The most distinctive feature of this binding site is a phenylalanine on the target with a lysine beside it in sequence and two arginines close by: a greasy surface in positively charged surroundings. The target is 6-phosphogluconolactonase from Pirellulaceae, and the chain shown may be one domain of it. The binder is a minibinder of 71 residues. All structures and binding effects described here were computed, not measured, so whether any of these designs really binds is unknown.

Target sequence: MTKPTLGSLEVFDDIASISRQACDDLIPLCCDAIAARGVCRIALAGGSTPKLLYRLMAENQQAFDWAKIELFWGDERNVLPEDDDSNFRMVREAMLDHVPIPEANVFRVPIDPADPAATALQYEATLKAQFGGDSLQWDLVLLGMGDDAHTASLFPQTTAIDSSDRLFVENWVEKFDTFRQTLTAPAINSARNVWFLIGGAGKREALQHVWGDRQAPAEFPSQLIRPSAGKLRWMIAIDAMPETA

Starting binder sequence: QRKTEKISPKMREKLRRIAKRMGLDDEEFEELAEYFVERVEEEYGEENFDFYQDMLEDLGDEDIIDLVAPR

Predicted complex (target, then binder):
């Protein structure tokens, strides 16, 4: 009743506890991916919750084989990489500047604010080239969730919700009066592992809906996340848990 | 009386910029500032306000808008 219909649920005291566990679990995840496939490919999220995780990874950098890790973005703002709104800038300042990751292993979204559609097509082509096809077999996709149940930049009632034949698209978001750049649900759902990192009491109502019986992904876009063959983990702070029925 | 007294000068400047972007007048700005405090305390806990305000100060305006926008 207060549990997800799909994936595993782990409940934590707070966002800091989630971030510590996620960092600890990333170590064997990367190690296993590298042993099996020679590389660990991760799609990163923006926002304050994953920022703490990135800082912890930088503090624990000796545990990672950075030469074998490739980093991508699950979504991005329509701004240059030097802008305060850039997810790339946030990750650079929290982690990339502090760890020995090769520049060639970091695949930022090549934002041109004047041409969001061209940006999305260019990044989609990069993803296809790096993964060797249309199936993006991520080792991990990191996701947060907003109070409106959006994830990545798949916002309620936006056109990206309906994209089924693209991997990466521009998405107009009225409340920001600008475009976002985002992986589509199909592109996320081909991942081997998807982790939701969610905290805060403001998320209770959204999670009630996302885990509820009514399927309305146009209203609750996190319902779109259903890995076809991969594992889904919900790492949830106790204050974000919906009330027990 | 003033929930917004705990807002740092740096965050207040950021909220003022956001209010201007949204076309808010001074009264509406004060409502936004009060709502920001409420949302941060609701999301992260009252005792953690300063820590999370510091983290939010380094993020962009769209991160703050996402936190304070109506559902």
């Amino acid at each position: 009743m207060t549990k997800p219909t799909l994936g595993s649920l782990e409940v934590f005291d707070d966002i800091a506890s989630i971030s510590r566990q996620a960092c600890d679990d990333l170590i064997p995840l990367c190690c296993d991916a590298i042993a099996a496939r020679g590389v660990c490919r991760i799609a990163l999220a923006g926002g304050s919750t994953p920022k703490l995780l990135y800082r912890l990874m930088a503090e624990n950098q000796q545990a990672f084989d950075w030469a074998k890790i490739e980093l991508f973005w699950g979504d991005e703002r329509n701004v240059l990489p030097e802008d305060d709104d850039s997810n790339f800038r946030m990750v650079r300042e929290a982690m990339l500047d502090h760890v020995p990751i090769p520049e060639a292993n970091v695949f930022r979204v090549p934002i041109d604010p004047a041409d969001p559609a061209a940006t999305a097509l260019q990044y989609e082509a990069t993803l296809k080239a790096q993964f060797g096809g249309d199936s993006l077999q991520w080792d991990l996709v990191l996701l947060g969730m907003g109070d409106d149940a959006h994830t990545a930049s798949l916002f309620p009632q936006t056109t990206a919700i309906d994209s089924s034949d693209r991997l990466f698209v521009e998405n107009w978001v009225e409340k920001f009066d600008t475009f976002r750049q985002t992986l589509t649900a199909p592109a996320i759902n081909s991942a081997r592992n998807v982790w939701f990192l969610i905290g805060g009491a403001g998320k209770r109502e959204a999670l009630q809906h996302v885990w509820g019986d009514r399927q309305a992904p146009a209203e609750f876009p996190s319902q779109l996340i259903r890995p076809s063959a991969g594992k889904l983990r919900w790492m949830i702070a106790i204050d974000a848990m919906p009330e027990t029925a | 009386q003033r929930k917004t007294e705990k807002i740092s000068p740096k965050m207040r400047e950021k909220l003022r910029r956001i209010a201007k972007r949204m076309g808010l007048d001074d009264e509406e700005f004060e409502e936004l500032a009060e709502y920001f405090v409420e949302r941060v305390e609701e999301e992260y806990g009252e005792e953690n306000f300063d820590f999370y305000q510091d983290m939010l100060e380094d993020l962009g305006d769209e991160d703050i808008i996402d936190l304070v926008a109506p559902r």

The phenylalanine is F176, its lysine neighbour is K175, and the arginines are R77 and R180. An acidic residue, D85, lies near them. The binder's helix 5 covered this area. Its helix 4 lay against a second patch of the target, formed by K51, L52 and neighbours, while helix 3 met a third region around D147, A201 and K203. In each round, replacements were made in the best design so far, called the working design.

## Round 1: positions 21 and 65

The replacements were R to N at position 21, in helix 2, and I to V at position 65, in helix 5. Both old residues met the target's F176: the side chain of R21 hydrogen-bonded to its backbone, and I65 packed against it.

The new design ranked worse, so the working design kept R21 and I65. The model gave no reliable placement for N21 or V65, and no new contacts can be described. Valine is slightly smaller than isoleucine, which may have left F176 less well covered.

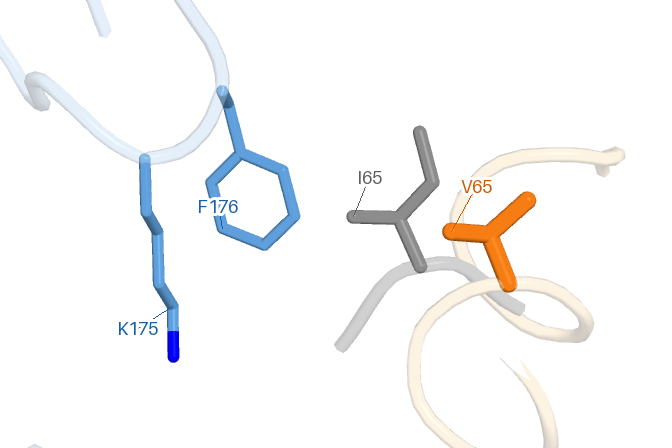
I to V at position 65, near K175 and F176 of the target; the old side chain is gray, the new one orange and the target's residues blue. In every panel, a dashed line is a polar contact in that particular model; some don't hold up in repeat predictions, and the text doesn't count them.

## Round 2: positions 39 and 62

Here R became W at position 39, in helix 3, and E became D at position 62, in helix 5. R39 formed a salt bridge with the target's D147. E62 had mixed surroundings: it formed a salt bridge with R180 and packed on F176 and D85, yet its negative charge lay close to that of D85. Its backbone also hydrogen-bonded to D85.

Predicted affinity decreased, and neither replacement was kept. The new residues could not be placed with any certainty. One likely factor is charge, since tryptophan cannot form the salt bridge that arginine made with D147, but the two effects cannot be separated.

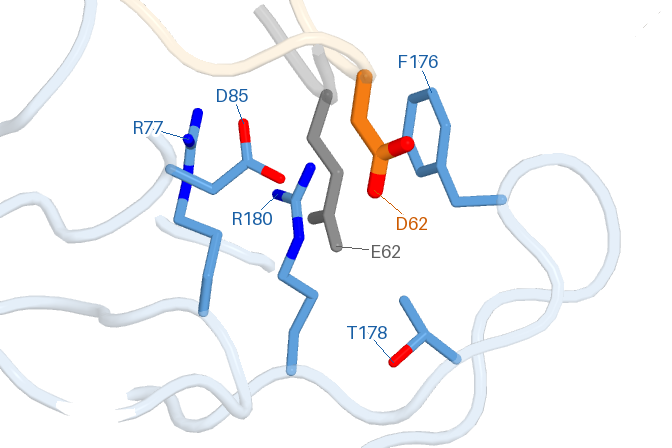
E to D at position 62, with R77, D85, F176, T178 and R180 of the target.

## Round 3: positions 66 and 71

The replacements were D to N at position 66, in helix 5, and R to K at position 71, at the end of the chain. D66 formed a salt bridge with the target's K175 and packed on F176. R71 formed a salt bridge with E205, packed on D147 and hydrogen-bonded through its side chain to the D147 backbone.

The predicted effect was negative, and the working design stayed as it was. Again no dependable arrangement emerged for either new residue. Asparagine is neutral, so the lost attraction to K175 is a reasonable suspect.

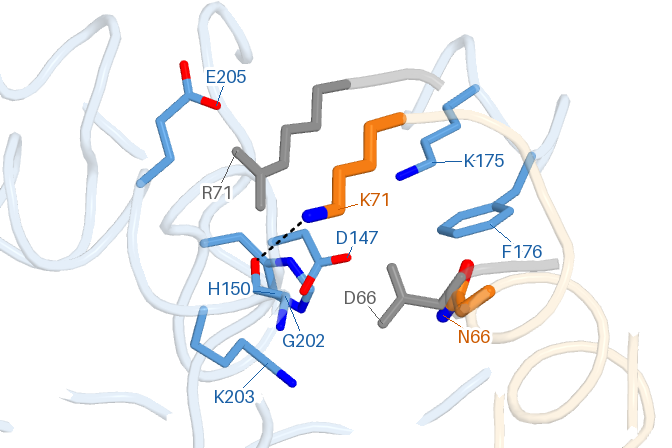
D to N at position 66 and R to K at position 71, with D147, H150, K175, F176, G202, K203 and E205 of the target.

## Round 4: positions 52 and 59

Y was replaced by W at position 52, in helix 4, and L by M at position 59, in the loop that follows. Y52 made only slight contact with the target's I15. L59 packed on S48 and M90.

This pair was predicted to strengthen binding by a large margin. Both replacements were carried forward, and the working design now had W52 and M59. W52 packed on I15, S48 and L52, while M59 packed on G47, S48 and K51. Nearby, M55 added contact with R55, and D58 lost its salt bridge with K51. The gain probably came from greater nonpolar coverage of this patch, though the round does not show how much each replacement contributed.

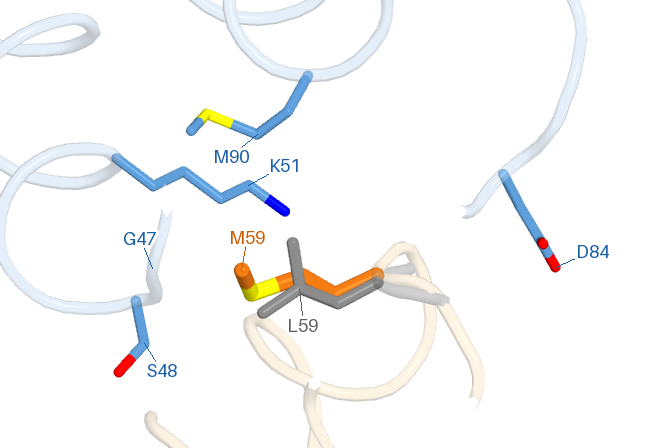
L to M at position 59, with G47, S48, K51, D84 and M90 of the target.

## Round 5: positions 44 and 51

Y became F at position 44, in helix 3, and F became M at position 51, in helix 4. Y44 packed on the target's I15 and hydrogen-bonded to S48. F51 lay at the edge of contact with L52.

The new design ranked far worse, and the working design retained Y44 and F51. F44 still packed on I15 but no longer bonded to S48, and M51 had no lasting contact with the target. R71 gained a side-chain hydrogen bond to the D147 backbone, while R21 lost its bond to the F176 backbone. Phenylalanine differs from tyrosine only in lacking the hydroxyl group, so the missing bond to S48 may account for part of the drop.

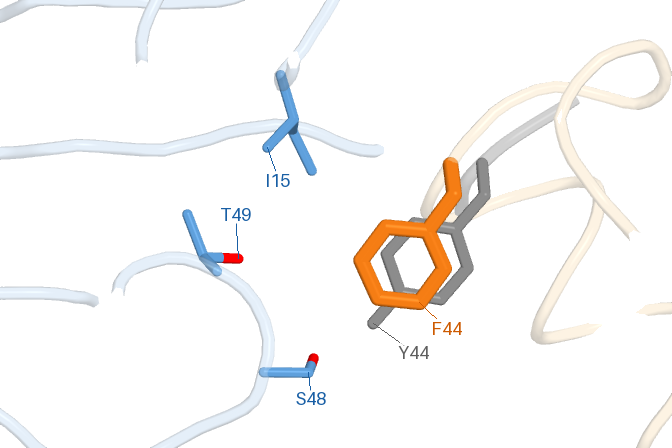
Y to F at position 44, with I15, S48 and T49 of the target.

## Round 6: positions 44 and 55

Y to F at position 44 was tried again, now alongside M to I at position 55, in helix 4. Y44 had the same contacts as before. M55 packed on the target's K51, L52 and R55, and its backbone hydrogen-bonded to K51.

Predicted affinity decreased sharply, so neither replacement was adopted. F44 once more kept I15 and lost S48. I55 packed on K51 alone, without the backbone bond. Isoleucine is shorter and branched, and probably could not cover as much of the patch as the longer methionine.

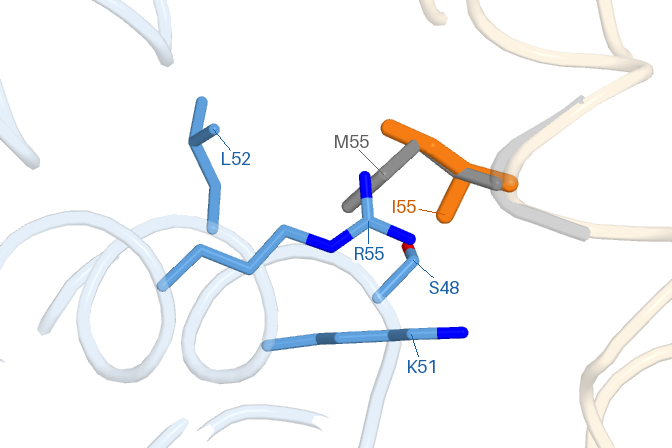
M to I at position 55, with S48, K51, L52 and R55 of the target.

## Round 7: positions 59 and 71

This round combined M to S at position 59 with R to Y at position 71. M59 packed on the target's G47, S48 and K51, and R71 formed a salt bridge with E205.

The pair was predicted to weaken binding greatly, and M59 and R71 remained in the working design. Neither new side chain had a placement that could be trusted. Serine is small and polar, so it likely offered too little nonpolar surface to replace methionine. The part played by Y71 is unknown.

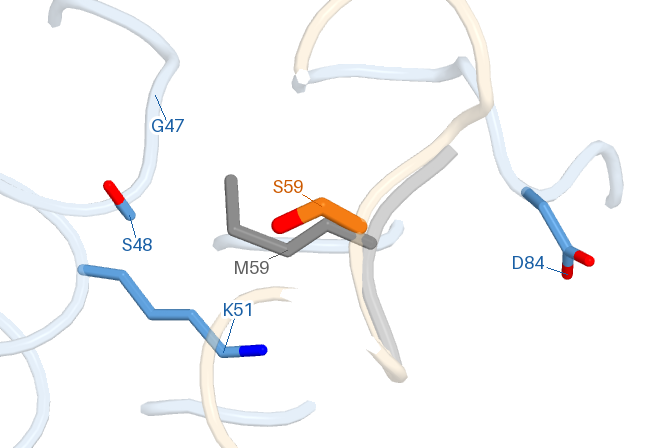
M to S at position 59, with G47, S48, K51 and D84 of the target.

## Round 8: positions 17 and 71

R was replaced by A at position 17, in helix 2, and R by Y at position 71. R17 just reached the target's D84, and R71 formed its salt bridge with E205.

The result ranked far worse, leaving the working design unchanged. A17 and Y71 held no steady contact with the target. Other residues shifted too: K10 formed a salt bridge with D84 but came close to the like-charged R89, Y44 packed on S48 in place of its hydrogen bond, W52 lost S48, and R21 lost the F176 backbone. With so many contacts changing together, the drop cannot be assigned to either replacement.

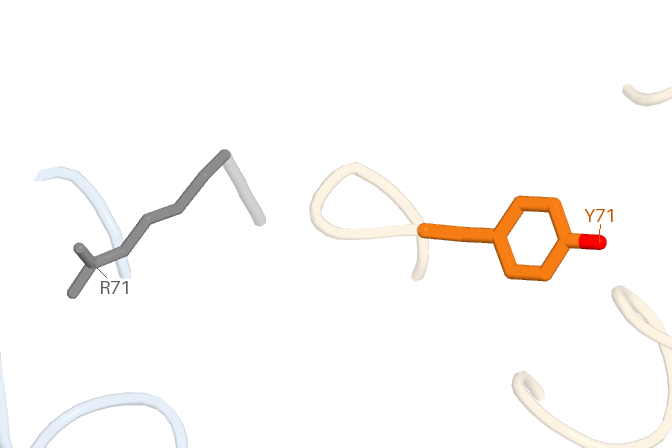
R to Y at position 71, with the old binder laid onto the new pose and no target residue close enough to be drawn.

## Round 9: positions 62 and 69

E became L at position 62, and A became E at position 69, in the final loop. E62 still had its salt bridge with the target's R180, its packing on D85 and F176, its backbone bond to D85, and the unfavorable closeness of its charge to D85. A69 lightly touched K175.

The predicted effect was neutral, and the working design was not updated. L62 packed on R77 and D85 and kept the backbone bond to D85, while E69 only brushed F176. F51 gained packing on L52, but contacts were lost from R21 and I65 to F176 and from D66 to K175. Leucine gave up a salt bridge but also removed a like-charge repulsion, and these may have roughly offset each other.

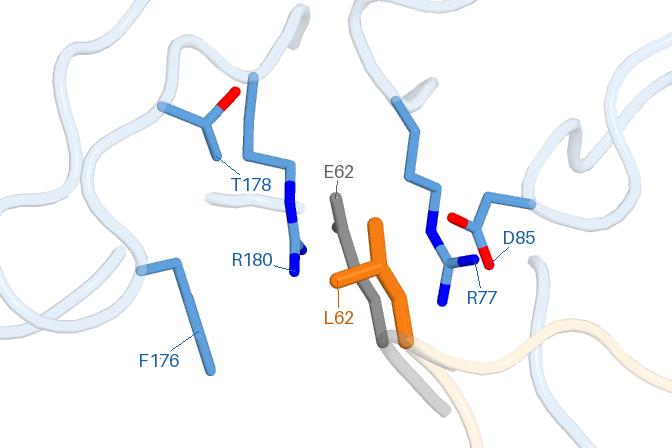
E to L at position 62, with R77, D85, F176, T178 and R180 of the target.

## Round 10: positions 59 and 60

M was replaced by D at position 59, and G by S at the next position, 60. M59 packed on the target's G47, S48 and K51. G60 and D84 were joined by a backbone-to-backbone hydrogen bond.

Binding was predicted to weaken by a wide margin, and M59 and G60 were retained. The model was unsure where either new residue would sit. Aspartate could in principle attract K51, but it lacks methionine's nonpolar surface, and that loss may have mattered more.

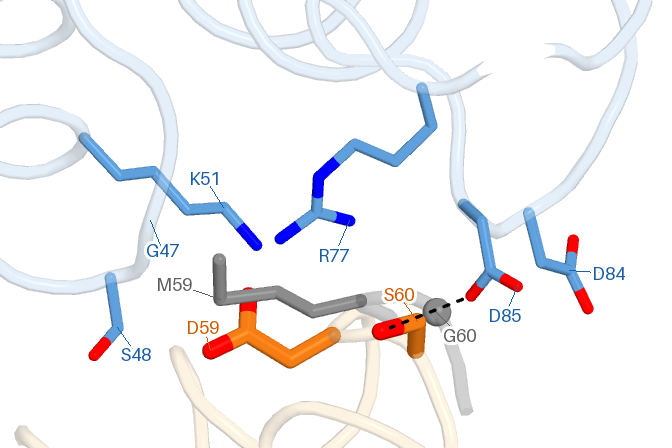
M to D at position 59 and G to S at position 60, with G47, S48, K51, R77, D84 and D85 of the target.

## Round 11: positions 21 and 51

The replacements were R to Y at position 21 and F to H at position 51. R21's side chain hydrogen-bonded to the backbone of the target's F176, and F51 made marginal contact with L52.

The new design ranked much worse and was set aside. No trustworthy contacts could be read for Y21 or H51. Histidine is more polar than phenylalanine and so probably suits the nonpolar L52 less well, but the round cannot show which replacement did the harm.

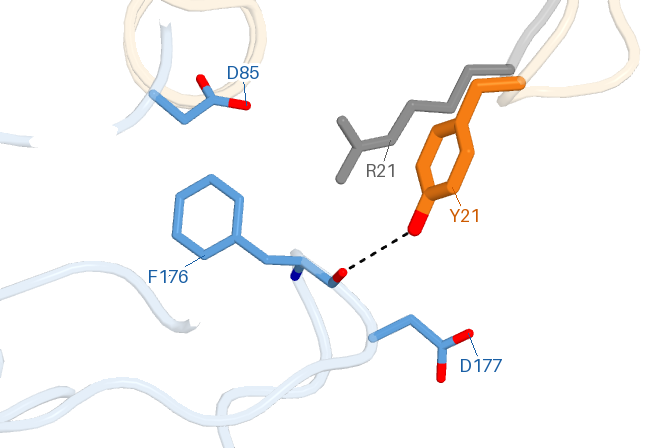
R to Y at position 21, with D85, F176 and D177 of the target.

## Round 12: positions 62 and 71

Q replaced both E at position 62 and R at position 71. E62 had the same mixture of favorable and unfavorable contacts with the target as in round 9, and R71 formed a salt bridge with E205.

Predicted affinity was essentially unchanged, so both old residues stayed. Q62 packed on R77 and D85 and kept its backbone bond to D85. Q71 packed on D147, and its side chain hydrogen-bonded to the backbone of D148. D66 exchanged its salt bridge with K175 for ones with R77 and R180, while R21 lost its bond to F176. The new contacts plausibly compensated for the lost ones.

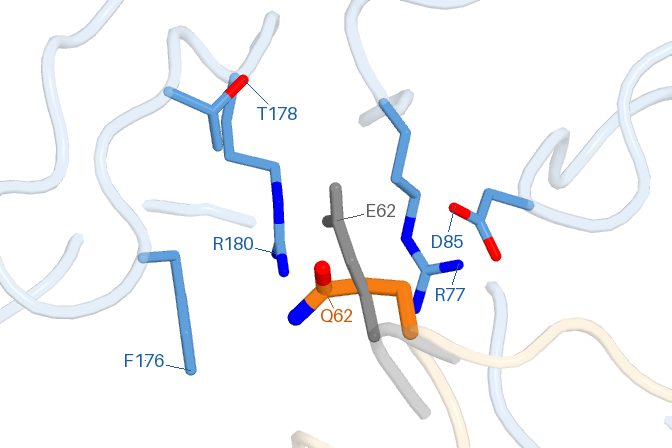
E to Q at position 62, with R77, D85, F176, T178 and R180 of the target.

## Round 13: positions 62 and 66

E to L at position 62 returned, this time with D to E at position 66. E62 had its salt bridge with the target's R180 and its uneasy closeness to D85. D66 formed a salt bridge with K175 and packed on F176.

This design ranked better, and L62 and E66 joined W52 and M59 in the working design. L62 packed on R77 and D85, with its backbone bond to D85 intact. E66 formed salt bridges with R77 and R180 and still packed on F176. F51 now packed on L52 and A69 on F176, although R21 lost its bond to the F176 backbone. The contacts explain the gain only in part: leucine at 62 brought none in round 9, and D66 made the same two salt bridges in round 12 without one. The pairing of a nonpolar residue at 62 with the longer acid at 66 may be what counted.

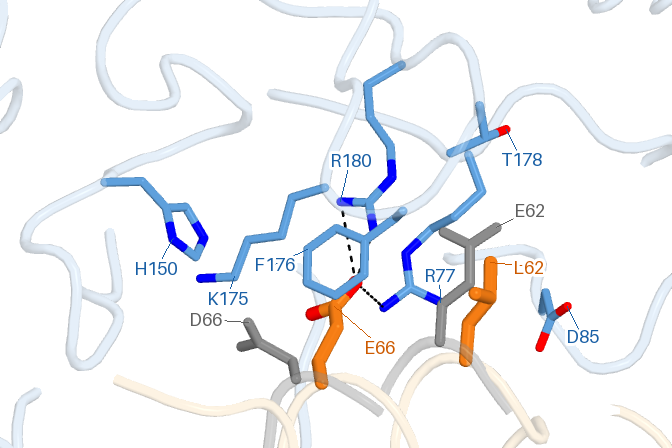
E to L at position 62 and D to E at position 66, with R77, D85, H150, K175, F176, T178 and R180 of the target.

## Round 14: positions 42 and 71

E became S at position 42, in helix 3, and R became K at position 71. E42 shared a backbone-to-backbone hydrogen bond with the target's A201, packed on A201 and G202, and bonded through its side chain to the G202 backbone. In this working design, R71 only grazed D147.

The prediction hardly moved, and E42 and R71 were kept. S42 preserved the backbone pairing with A201 but lost the rest. The neighbouring E43 packed on G200 and took up a side-chain bond to the G202 backbone, while K71 packed on D147 and formed a salt bridge with E205. These gains may have balanced the losses.

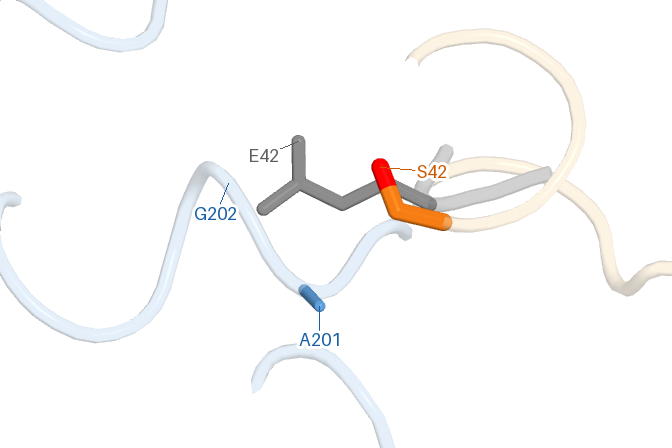
E to S at position 42, with A201 and G202 of the target.

## Round 15: positions 55 and 70

M to I at position 55 was paired with P to G at position 70, in the final loop. M55 packed on the target's K51, L52 and R55, with a backbone bond to K51. P70 lay at the fringe of K175.

The predicted effect was negative, and the working design did not change. I55 kept the backbone bond but packed only on K51. G70 gained a backbone hydrogen bond to K175, and R71 gained a side-chain bond to the D147 backbone. Those additions did not rescue the design, which fits the idea that isoleucine covers this patch too sparsely.

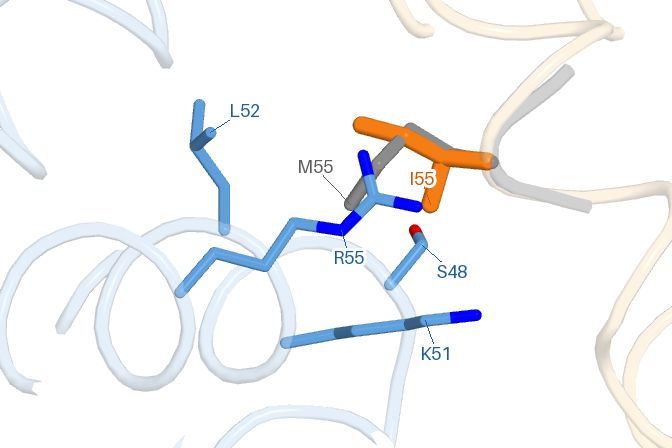
M to I at position 55, in the design that also had G at position 70, with S48, K51, L52 and R55 of the target.

## Round 16: positions 55 and 66

M to I at position 55 appeared again, now with E to D at position 66. M55 had the contacts described in round 15. E66 formed salt bridges with the target's R77 and R180 and packed on F176.

The pair ranked far worse, and M55 and E66 were retained. I55 again packed only on K51, with its backbone bond in place. D66 packed on F176 but made neither salt bridge, and A69 lost its contact with F176. Aspartate has the same charge as glutamate on a shorter side chain, so reduced reach may have contributed alongside the loss at position 55.

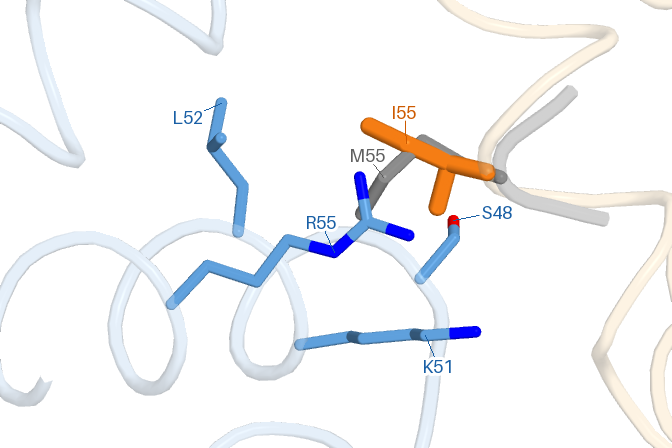
M to I at position 55, in the design that also had D at position 66, with S48, K51, L52 and R55 of the target.

## Round 17: positions 60 and 63

G was replaced by R at position 60, and D by E at position 63, in helix 5. G60 shared its backbone-to-backbone hydrogen bond with the target's D84. D63 formed a salt bridge with R77, although its charge lay close to that of D85.

Binding was predicted to be much weaker, so neither replacement was carried forward. No firm position could be assigned to R60 or E63. Arginine's charge should have suited D84, so its bulk, where glycine has no side chain, is the likelier problem.

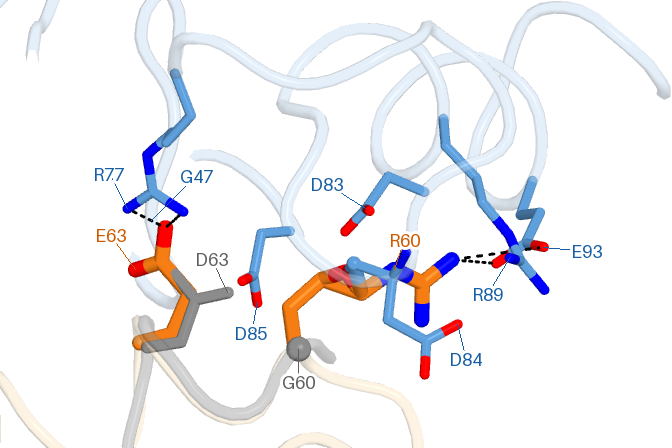
G to R at position 60 and D to E at position 63, with G47, R77, D83, D84, D85, R89 and E93 of the target.

## The overall best

The best design overall was the one reached in round 13. It differs from the start by W52, M59, L62 and E66, and is predicted to bind far better than the starting design.

Final binder sequence: QRKTEKISPKMREKLRRIAKRMGLDDEEFEELAEYFVERVEEEYGEENFDFWQDMLEDMGDLDIIELVAPR

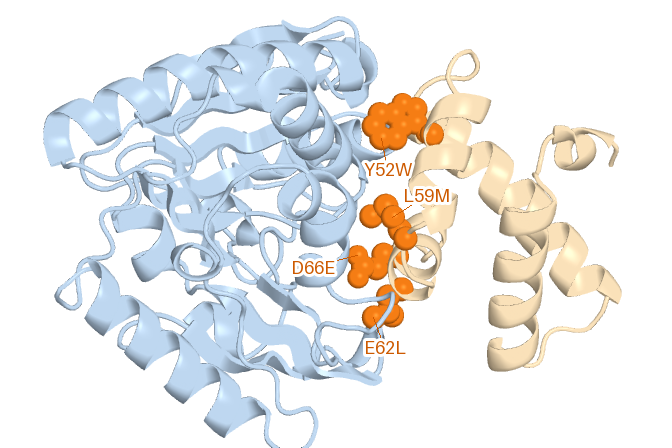
The whole final complex, with the target in pale blue, the binder in pale orange and the side chains that differ from the start as orange spheres.

## What this target wants from a binder

The predictions favor broad nonpolar cover over the target's I15, S48, K51 and L52. W52 and M59 arrived together with a large gain, so their shares are unknown, but serine and aspartate at 59 both ranked far worse, each with a partner. M55 belongs to the same surface: isoleucine there lost ground in all three of its rounds, again always in company. Y44 should probably keep its hydroxyl for S48, since phenylalanine ranked far worse twice. F51 is best kept too, as designs with methionine or histidine there fell well behind.

Around F176, the predictions favor leucine at 62, near D85, together with glutamate at 66, facing R77 and R180. Leucine and glutamine at 62 were each tolerated without that glutamate, but only leucine with it brought a gain. Asparagine and aspartate at 66, when introduced as replacements, appeared only in designs that ranked lower.

Position 60 is best left as glycine, as both replacements came with large predicted losses. R39, opposite D147, and D63, opposite R77, are sensibly kept, although each was tested only once and in company. Positions 42 and 71 look more forgiving: serine at 42 made little difference, as did lysine or glutamine at 71 in some combinations, but tyrosine at 71 ranked far worse twice. The bond from R21 to F176 seems dispensable, because the best design lacks it, yet neither replacement of R21 helped.

The main things to avoid are lost nonpolar cover beside K51 and L52, any side chain at position 60, and a residue at 66 that is neutral or too short to hold the arginines.